Engineer: The target is a blue (type 1) copper domain-containing protein from Chloroflexota: MGASTFIESEVTVPKGQKLDLIDNVAAPHVIKNGTWNGSTPDPTTEPGAPTVNASFTGNDKQTVGPFNTAGTFKLYCTIHGGMKITIIVK

The starting minibinder is: MKMIALNLTIPPDASRDEIRRAVRRELEAKADGPVTEDEVDAIADVFLENGGGTSSVAMIWPD

Co-folded model of the target and the binder:
Amino acid sequence: MGASTFIESEVTVPKGQKLDLIDNVAAPHVIKNGTWNGSTPDPTTEPGAPTVNASFTGNDKQTVGPFNTAGTFKLYCTIHGGMKITIIVK
Amino acid sequence: MKMIALNLTIPPDASRDEIRRAVRRELEAKADGPVTEDEVDAIADVFLENGGGTSSVAMIWPD
């Protein structure tokens, strides 16, 4: 646990593809376009990003995308500060 | 909390066990803690559902 709560992942998704997100524990998440700047949410949505508003209640899966524009897109969890991911579409 | 994402290319004739082994290998390389069979199965079943080819799956871990 500890400082690892600020670890982020980077995912490459082929252009035109979707991304399956798995919440394999009994913990809620709300994933939206944007990122964390420290403890401050930044809901900036990059041009061409799909609209993402995925809610997890625990032990469930949500699909986001499709990612039809090549680029770099950021998503974050609005509940867990610092929880973010970078999507690279090529 | 940790996020780990896998991008795998699955042969169209791969068995569930073959997919599970590939998933386990990737998770063990990326996770900084023990990998459970429940985690492996959850990800492998998504790749199975997606069929052969390249697909992307991300999992969220508690710390």

Where do they meet?

Analyst: The binder's second strand pairs with the backbone of target Asp20 and Ile22. Its first strand lies against target Val11 and Ile85, and its second helix meets target Asp20, Ile22 and Lys61. All structures and effects here come from computation, not experiment.

Engineer: Would proline in place of the binder's Ala5, with leucine in place of Met59, compromise its hold?

Analyst: Yes, likely so. Pro5 keeps target Val11 and adds Glu10, Leu59 keeps target Ile22 but loses Asn24, and the binder shifts. Neither mutation can be blamed alone. The starting design remains the current lead, on which each mutant is built.

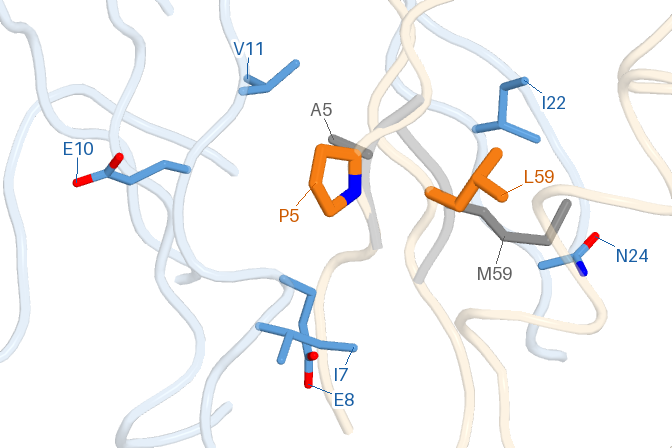
Proline and leucine in place of Ala5 and Met59 near target Val11 and Ile22, with old side chains gray, new ones orange and target residues blue. Here and below, any dashes link polar atoms that lie close in one sampled model; only those that persist from model to model count as bonds in the text.

Engineer: Do alanine in place of Val46 and isoleucine in place of Ser56 give better affinity?

Analyst: No, far poorer predicted affinity. Val46 rests against target Asp20, Ile22 and Lys61, and Ser56 hydrogen-bonds to target Thr12 and Asp20. The mutant has no reliable placement, so lost helix packing or a crowded strand is only a guess.

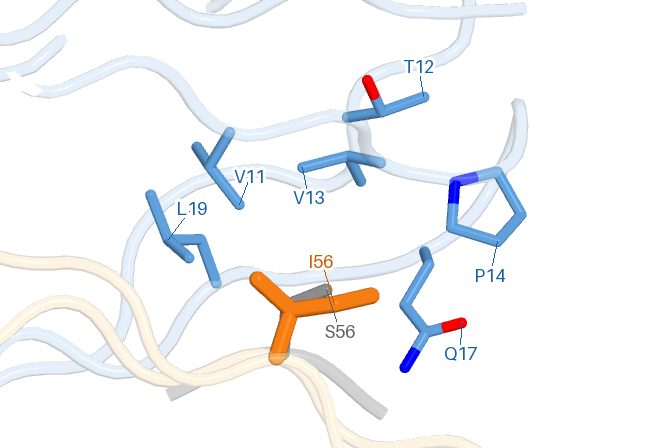
Isoleucine in place of Ser56, near target Thr12, Val13 and Leu19.

Engineer: Are leucine in place of Ile10 and alanine in place of Ile60 likely to hurt the interaction?

Analyst: Yes, they likely hurt it. Loop position 10 has no lasting target contact either way. Ala60 keeps the backbone bond to target Ile22 and contact with His29 but loses Met83, suggesting that a methyl group is too short here.

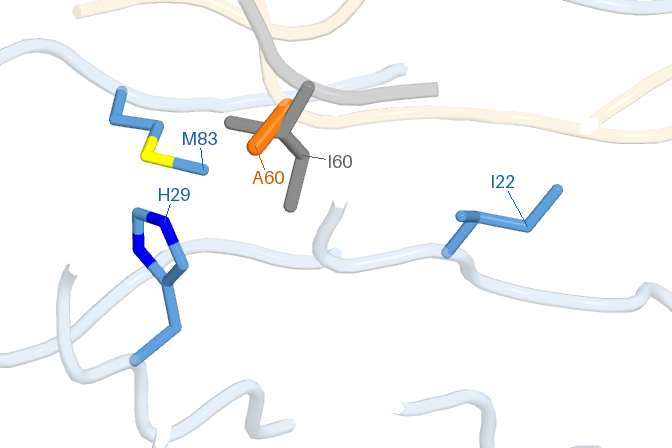
Alanine in place of Ile60, near target Ile22, His29 and Met83.

Engineer: Is alanine in place of Ser56, with arginine in place of Trp61, deleterious?

Analyst: No, it is predicted to be advantageous, and this mutant becomes the current lead. Ala56 trades serine's hydrogen bonds for light contact around target Val11, Val13 and Leu19, a nonpolar patch that may suit a methyl better. Arg61 grazes target Val25, whereas tryptophan has no stable partner. Binder Ile60 also gains a backbone bond to target Asn24. Either mutation could be responsible.

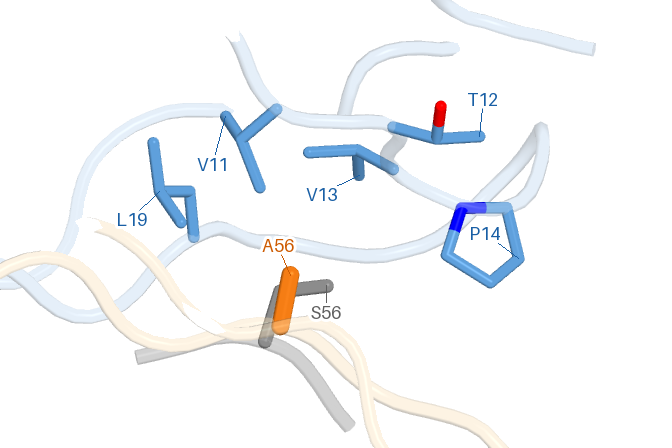
Alanine in place of Ser56, near target Val11, Val13 and Leu19.

Engineer: Rate proline in place of both Ala5 and Thr54.

Analyst: Neutral, most likely, so neither is kept. Pro5 spreads from target Val11 to Ser9 and Glu10. Pro54 retains the bond to target Gln17 and adds Pro14. Binder Val57 loses target Ile22, however, which may offset the gains.

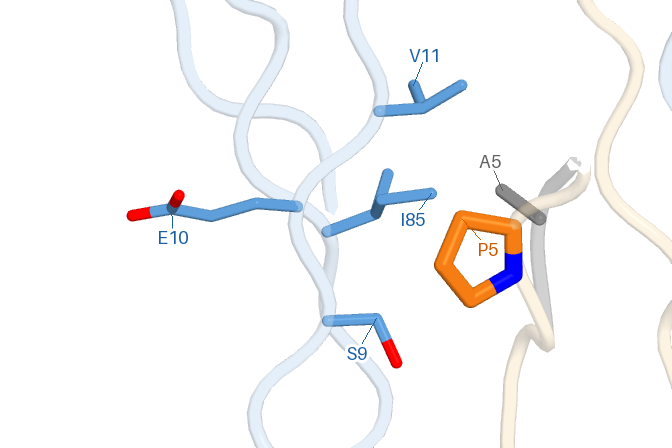
Proline in place of Ala5, near target Ser9, Glu10 and Val11.

Engineer: Is binding lost with alanine in place of Ile4 and arginine in place of Ala42?

Analyst: No, predicted binding is about the same. Ala4 just brushes target Ser9. Arg42 stays on target Ile22 and adds hydrogen bonds to Asp23 and Asn24, while binder Met3 loses target Lys84. The new polar bonds may do little more than replace bonds to water. The current lead stands.

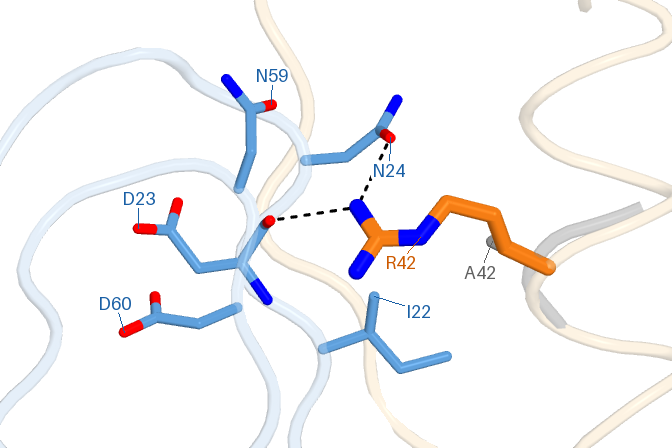
Arginine in place of Ala42, near target Ile22, Asp23 and Asn24.

Engineer: Would phenylalanine in place of Met59 and aspartate in place of Ile60 compromise the hold?

Analyst: Yes, probably severely. Phe59 meets the same target residues as methionine. Asp60 hydrogen-bonds to target His29, but loses Met83 and brings its negative charge close to target Asp23. Repulsion and lost hydrophobic packing are plausible causes.

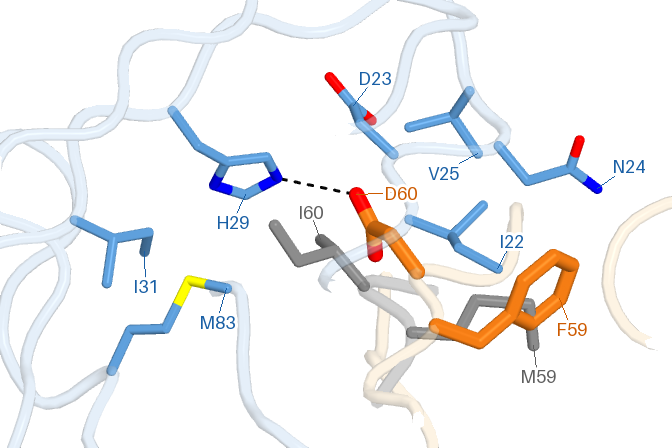
Phenylalanine and aspartate in place of Met59 and Ile60, near target Ile22, Asp23 and His29.

Engineer: Do methionine in place of Ala5 and asparagine in place of Val46 improve on the current lead's affinity?

Analyst: No, computed affinity is much poorer, and no trustworthy complex emerges. Methionine may be too long for alanine's place against target Val11, and polar asparagine may be a poor substitute for valine against target Ile22.

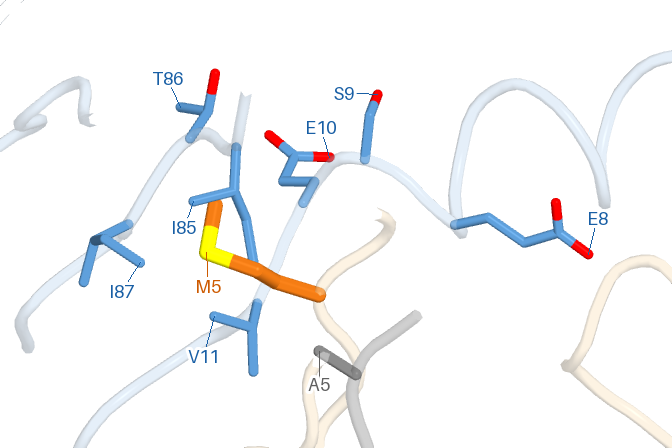
Methionine in place of Ala5, overlaid on the earlier design's pose near target Val11 and Ile85.

Engineer: Is arginine in place of Glu28, with leucine in place of Met59, likely to hurt?

Analyst: No, it is expected to help, and both mutations join the current lead. Position 28, in the first helix, has no persistent target contact before or after, and Leu59 covers target Ile22 and Asn24 as methionine does. These contacts don't explain the gain, though elsewhere binder Met1, Met3 and Asn7 pick up target Met83, Ile31 and Val13, respectively. Leu59 also appears in the weaker mutant with Pro5, so it cannot simply take the credit.

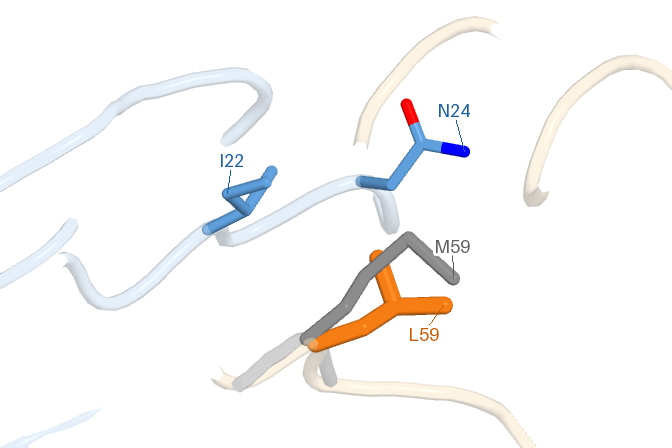
Leucine in place of Met59, near target Ile22 and Asn24.

Engineer: Are leucine in place of Ile4 and arginine in place of Ala31 deleterious?

Analyst: Yes, deleterious in the prediction. Position 4 exchanges a glancing contact with target Ser9 for packing against Glu8, which Arg31 also newly skims from its loop. Binder Ala58 loses target Leu19, so contact at the edge may come at the expense of the paired strand.

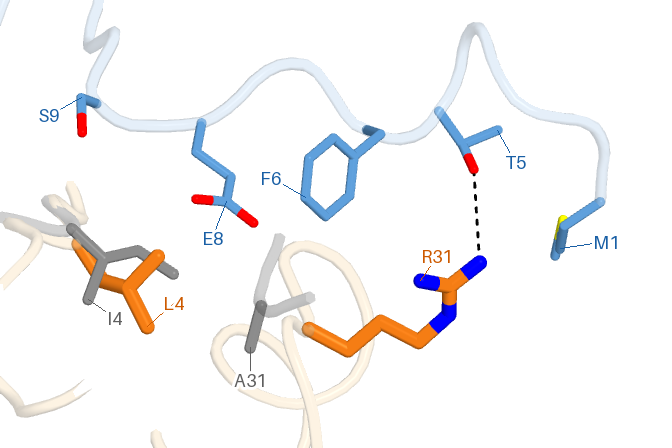
Leucine and arginine in place of Ile4 and Ala31, near target Glu8 and Ser9.

Engineer: Rate proline in place of Ala56 together with alanine in place of Ile60.

Analyst: Very harmful, most likely. Pro56 keeps a backbone bond to target Asp20 and swaps Gln17 for Val13. Ala60 gives up packing against target Ile22, Asp23 and Met83, and binder Met1 and Met3 lose contacts too. This again suggests that position 60 needs bulk, although proline may contribute.

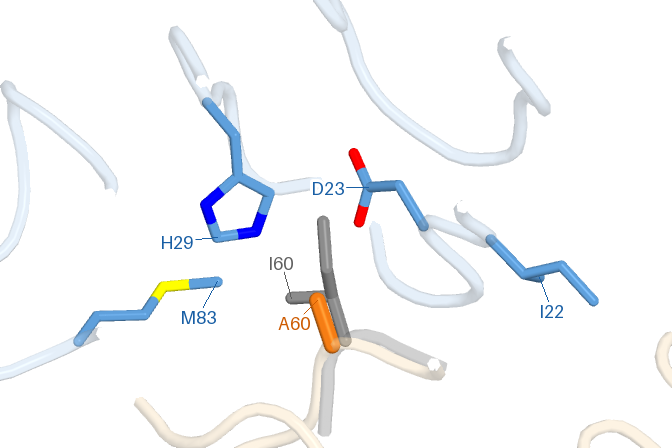
Alanine in place of Ile60, near target Asp23, His29 and Met83.

Engineer: Is binding lost with arginine in place of both Val57 and Leu59?

Analyst: Yes, predicted binding declines steeply, leaving no dependable bound arrangement. Both original side chains lie against target Ile22, and long, charged replacements probably shelter that hydrophobic residue poorly.

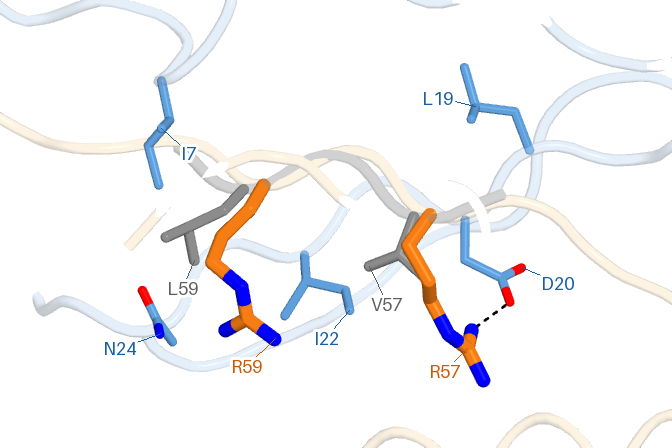
Arginine in place of Val57 and Leu59, near target Asp20, Ile22 and Asn24.

Engineer: Would leucine in place of Ala5 and aspartate in place of Asn7 loosen the hold?

Analyst: Yes, probably by a lot. In the current lead these first-strand residues touch target Val11 and Val13, while the mutant cannot be placed with confidence. Extra bulk at position 5 or a charge beside nonpolar surface could each account for that.

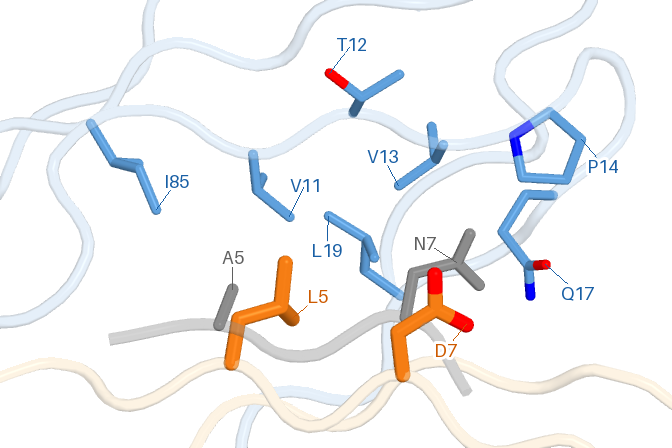
Leucine and aspartate in place of Ala5 and Asn7, near target Val11 and Val13.

Engineer: Do methionine in place of Ala58 and glutamate in place of Arg61 give better affinity?

Analyst: No, modelled affinity is far poorer. Met58 preserves the strand pairing but meets target Leu21 instead of Leu19. Glu61 trades a faint touch on target Val25 for a hydrogen bond to Asn24. Meanwhile binder Met3 loses target Ser9 and Ile31, so a larger residue at 58 may disturb the neighboring strand.

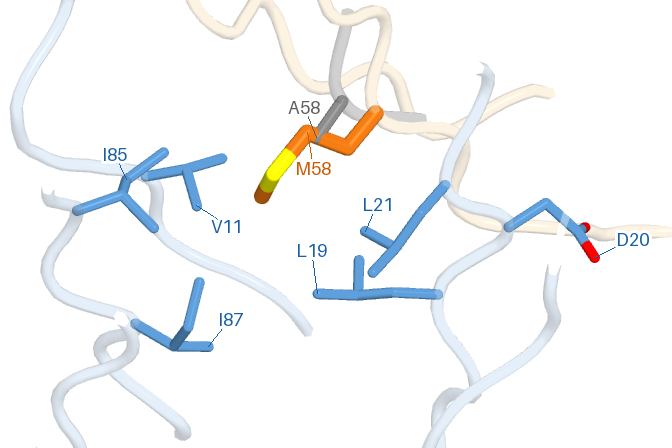
Methionine in place of Ala58, near target Leu19, Leu21 and Ile85.

Engineer: Are valine in place of Ala5 and glutamate in place of Lys30 likely to hurt the interaction?

Analyst: Yes, they likely hurt it badly. Val5 reaches target Ile85 as well as Val11, but binder Met3 loses target Met83 and Lys84. Glu30 forfeits lysine's hydrogen bond to the backbone of target Glu10, and may be repelled by that acidic residue. Crowding and charge reversal are both plausible.

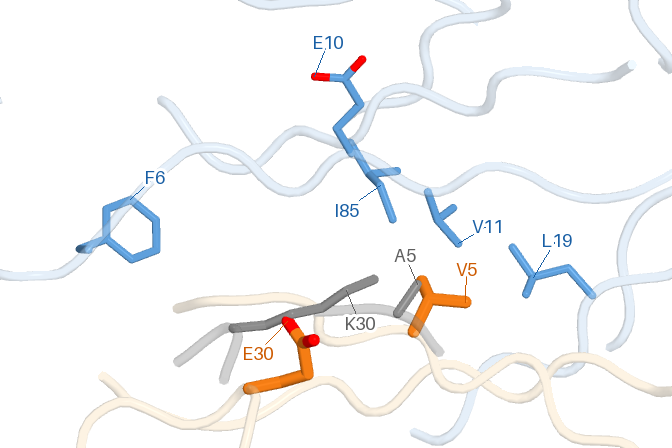
Valine and glutamate in place of Ala5 and Lys30, near target Glu10, Val11 and Ile85.

Engineer: Is threonine in place of both Met3 and Val46 deleterious?

Analyst: Yes, it is predicted to be strongly deleterious. Met3 spans target Ile31, Met83, Lys84 and Ile85, whereas Thr3 scarcely reaches Ile85. Thr46 hydrogen-bonds to target Lys61 but leaves Ile22, and the binder changes position. Both sites appear to lose useful hydrophobic contact.

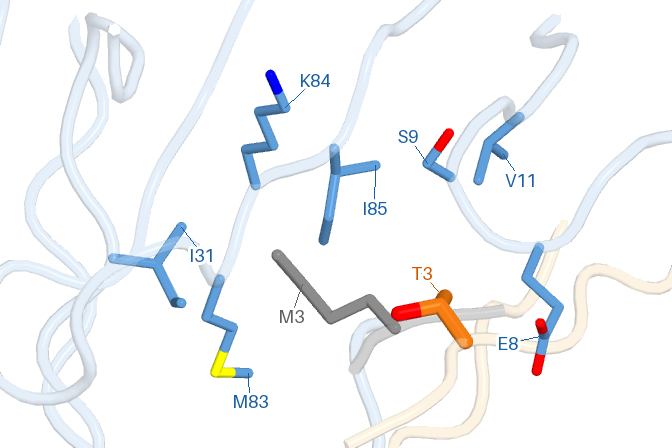
Threonine in place of Met3, near target Ile31, Met83 and Ile85.

Engineer: Rate phenylalanine in place of Met3 with alanine in place of Ile60.

Analyst: Most likely very harmful. Phe3 retains methionine's partners, while Ala60 again loses packing against target Ile22, Asp23 and Met83. That points toward position 60, but does not show that phenylalanine alone would be harmless.

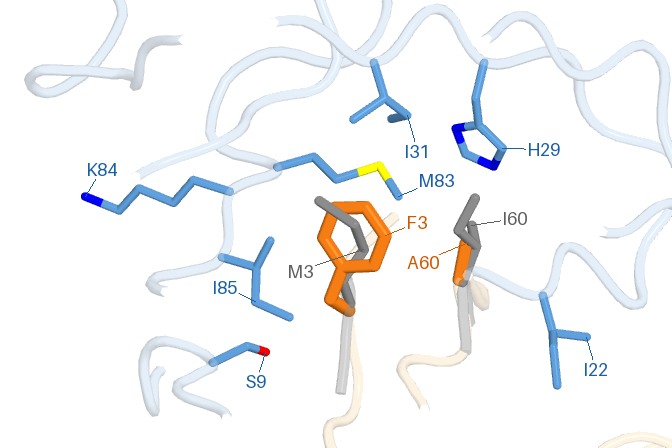
Phenylalanine and alanine in place of Met3 and Ile60, near target His29, Ile31 and Met83.

Engineer: Is binding lost with methionine in place of Val46 and isoleucine in place of Asn50?

Analyst: Yes, it is expected to decline. Met46 holds on to target Asp20 but not Ile22 or Lys61, and Ile50 cannot make asparagine's hydrogen bond to target Asp20. This helix face seems to prefer a compact nonpolar residue beside a polar one.

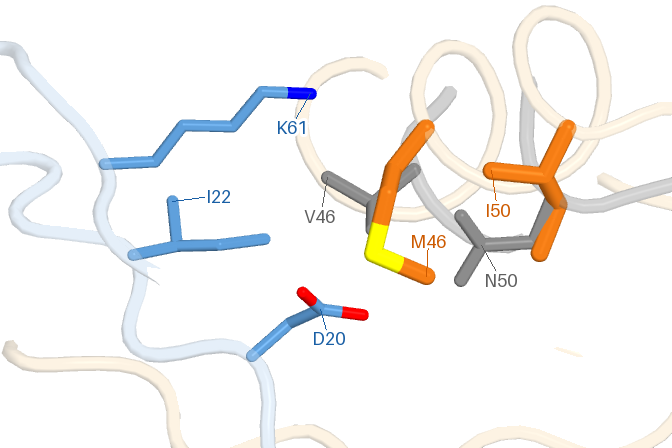
Methionine and isoleucine in place of Val46 and Asn50, near target Asp20, Ile22 and Lys61.

Engineer: Would aspartate in place of Glu39 and leucine in place of Ala58 compromise the hold?

Analyst: Yes, a large loss is predicted. Asp39 turns a marginal contact with target Asn24 into a hydrogen bond, and Leu58 adds target Leu21 and Ile85. Yet binder Asn7, Lys30 and Val46 lose target Val13, Glu10 and Lys61, respectively. As with methionine, bulk at 58 may spoil the fit elsewhere.

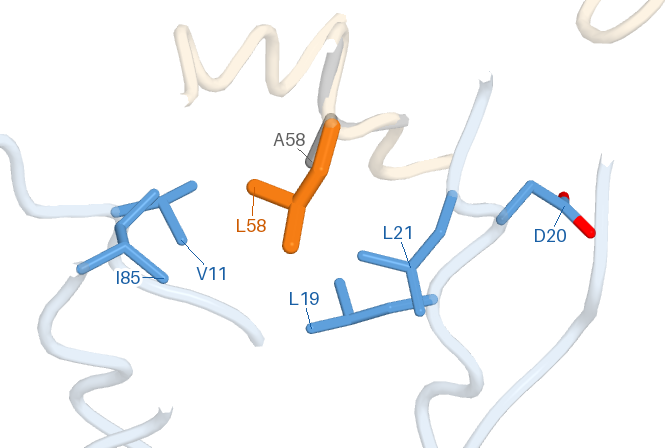
Leucine in place of Ala58, near target Leu19, Leu21 and Ile85.

Engineer: Which design comes out best overall?

Analyst: The one with arginine in place of Glu28, alanine in place of Ser56, leucine in place of Met59 and arginine in place of Trp61: MKMIALNLTIPPDASRDEIRRAVRRELRAKADGPVTEDEVDAIADVFLENGGGTSAVALIRPD

Its predicted binding is far better than the starting design's, and its interface is modelled with confidence.

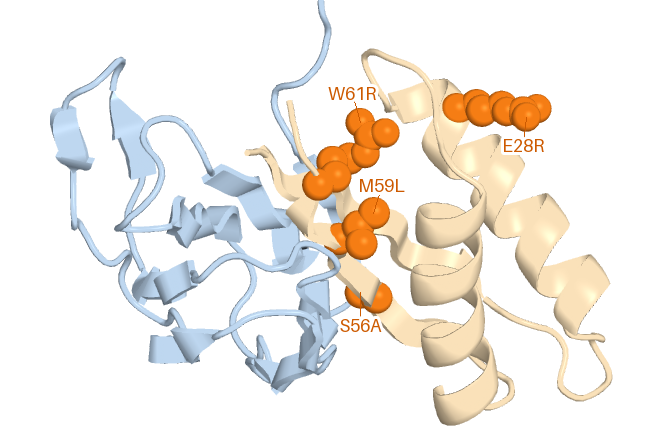
The final complex, with the target pale blue, the binder pale orange and side chains that differ from the start as orange spheres.

Engineer: What does this target want from a binder?

Analyst: The predictions favor a strand that pairs with target Asp20 and Ile22 through binder positions 56, 58 and 60. Small alanines suit 56 and 58, nonpolar residues at 57 and 59 cover target Ile22, and isoleucine at 60 reaches target His29 and Met83. Alongside, they favor a long hydrophobic side chain at 3 against target Ile31, Met83 and Ile85, and a compact one at 5 against target Val11. On the helices, Val46 supplies packing, while Lys30, Glu49 and Asn50 make polar links to target Glu10, Lys61 and Asp20, respectively.

They disfavor shrinking or charging position 60, shortening 3, putting arginines at 57 and 59, replacing Val46, or adding bulk at 58 or 5, although proline at 5 can be tolerated. Because the mutations come in pairs, these preferences are inferences, firmest where several mutants agree.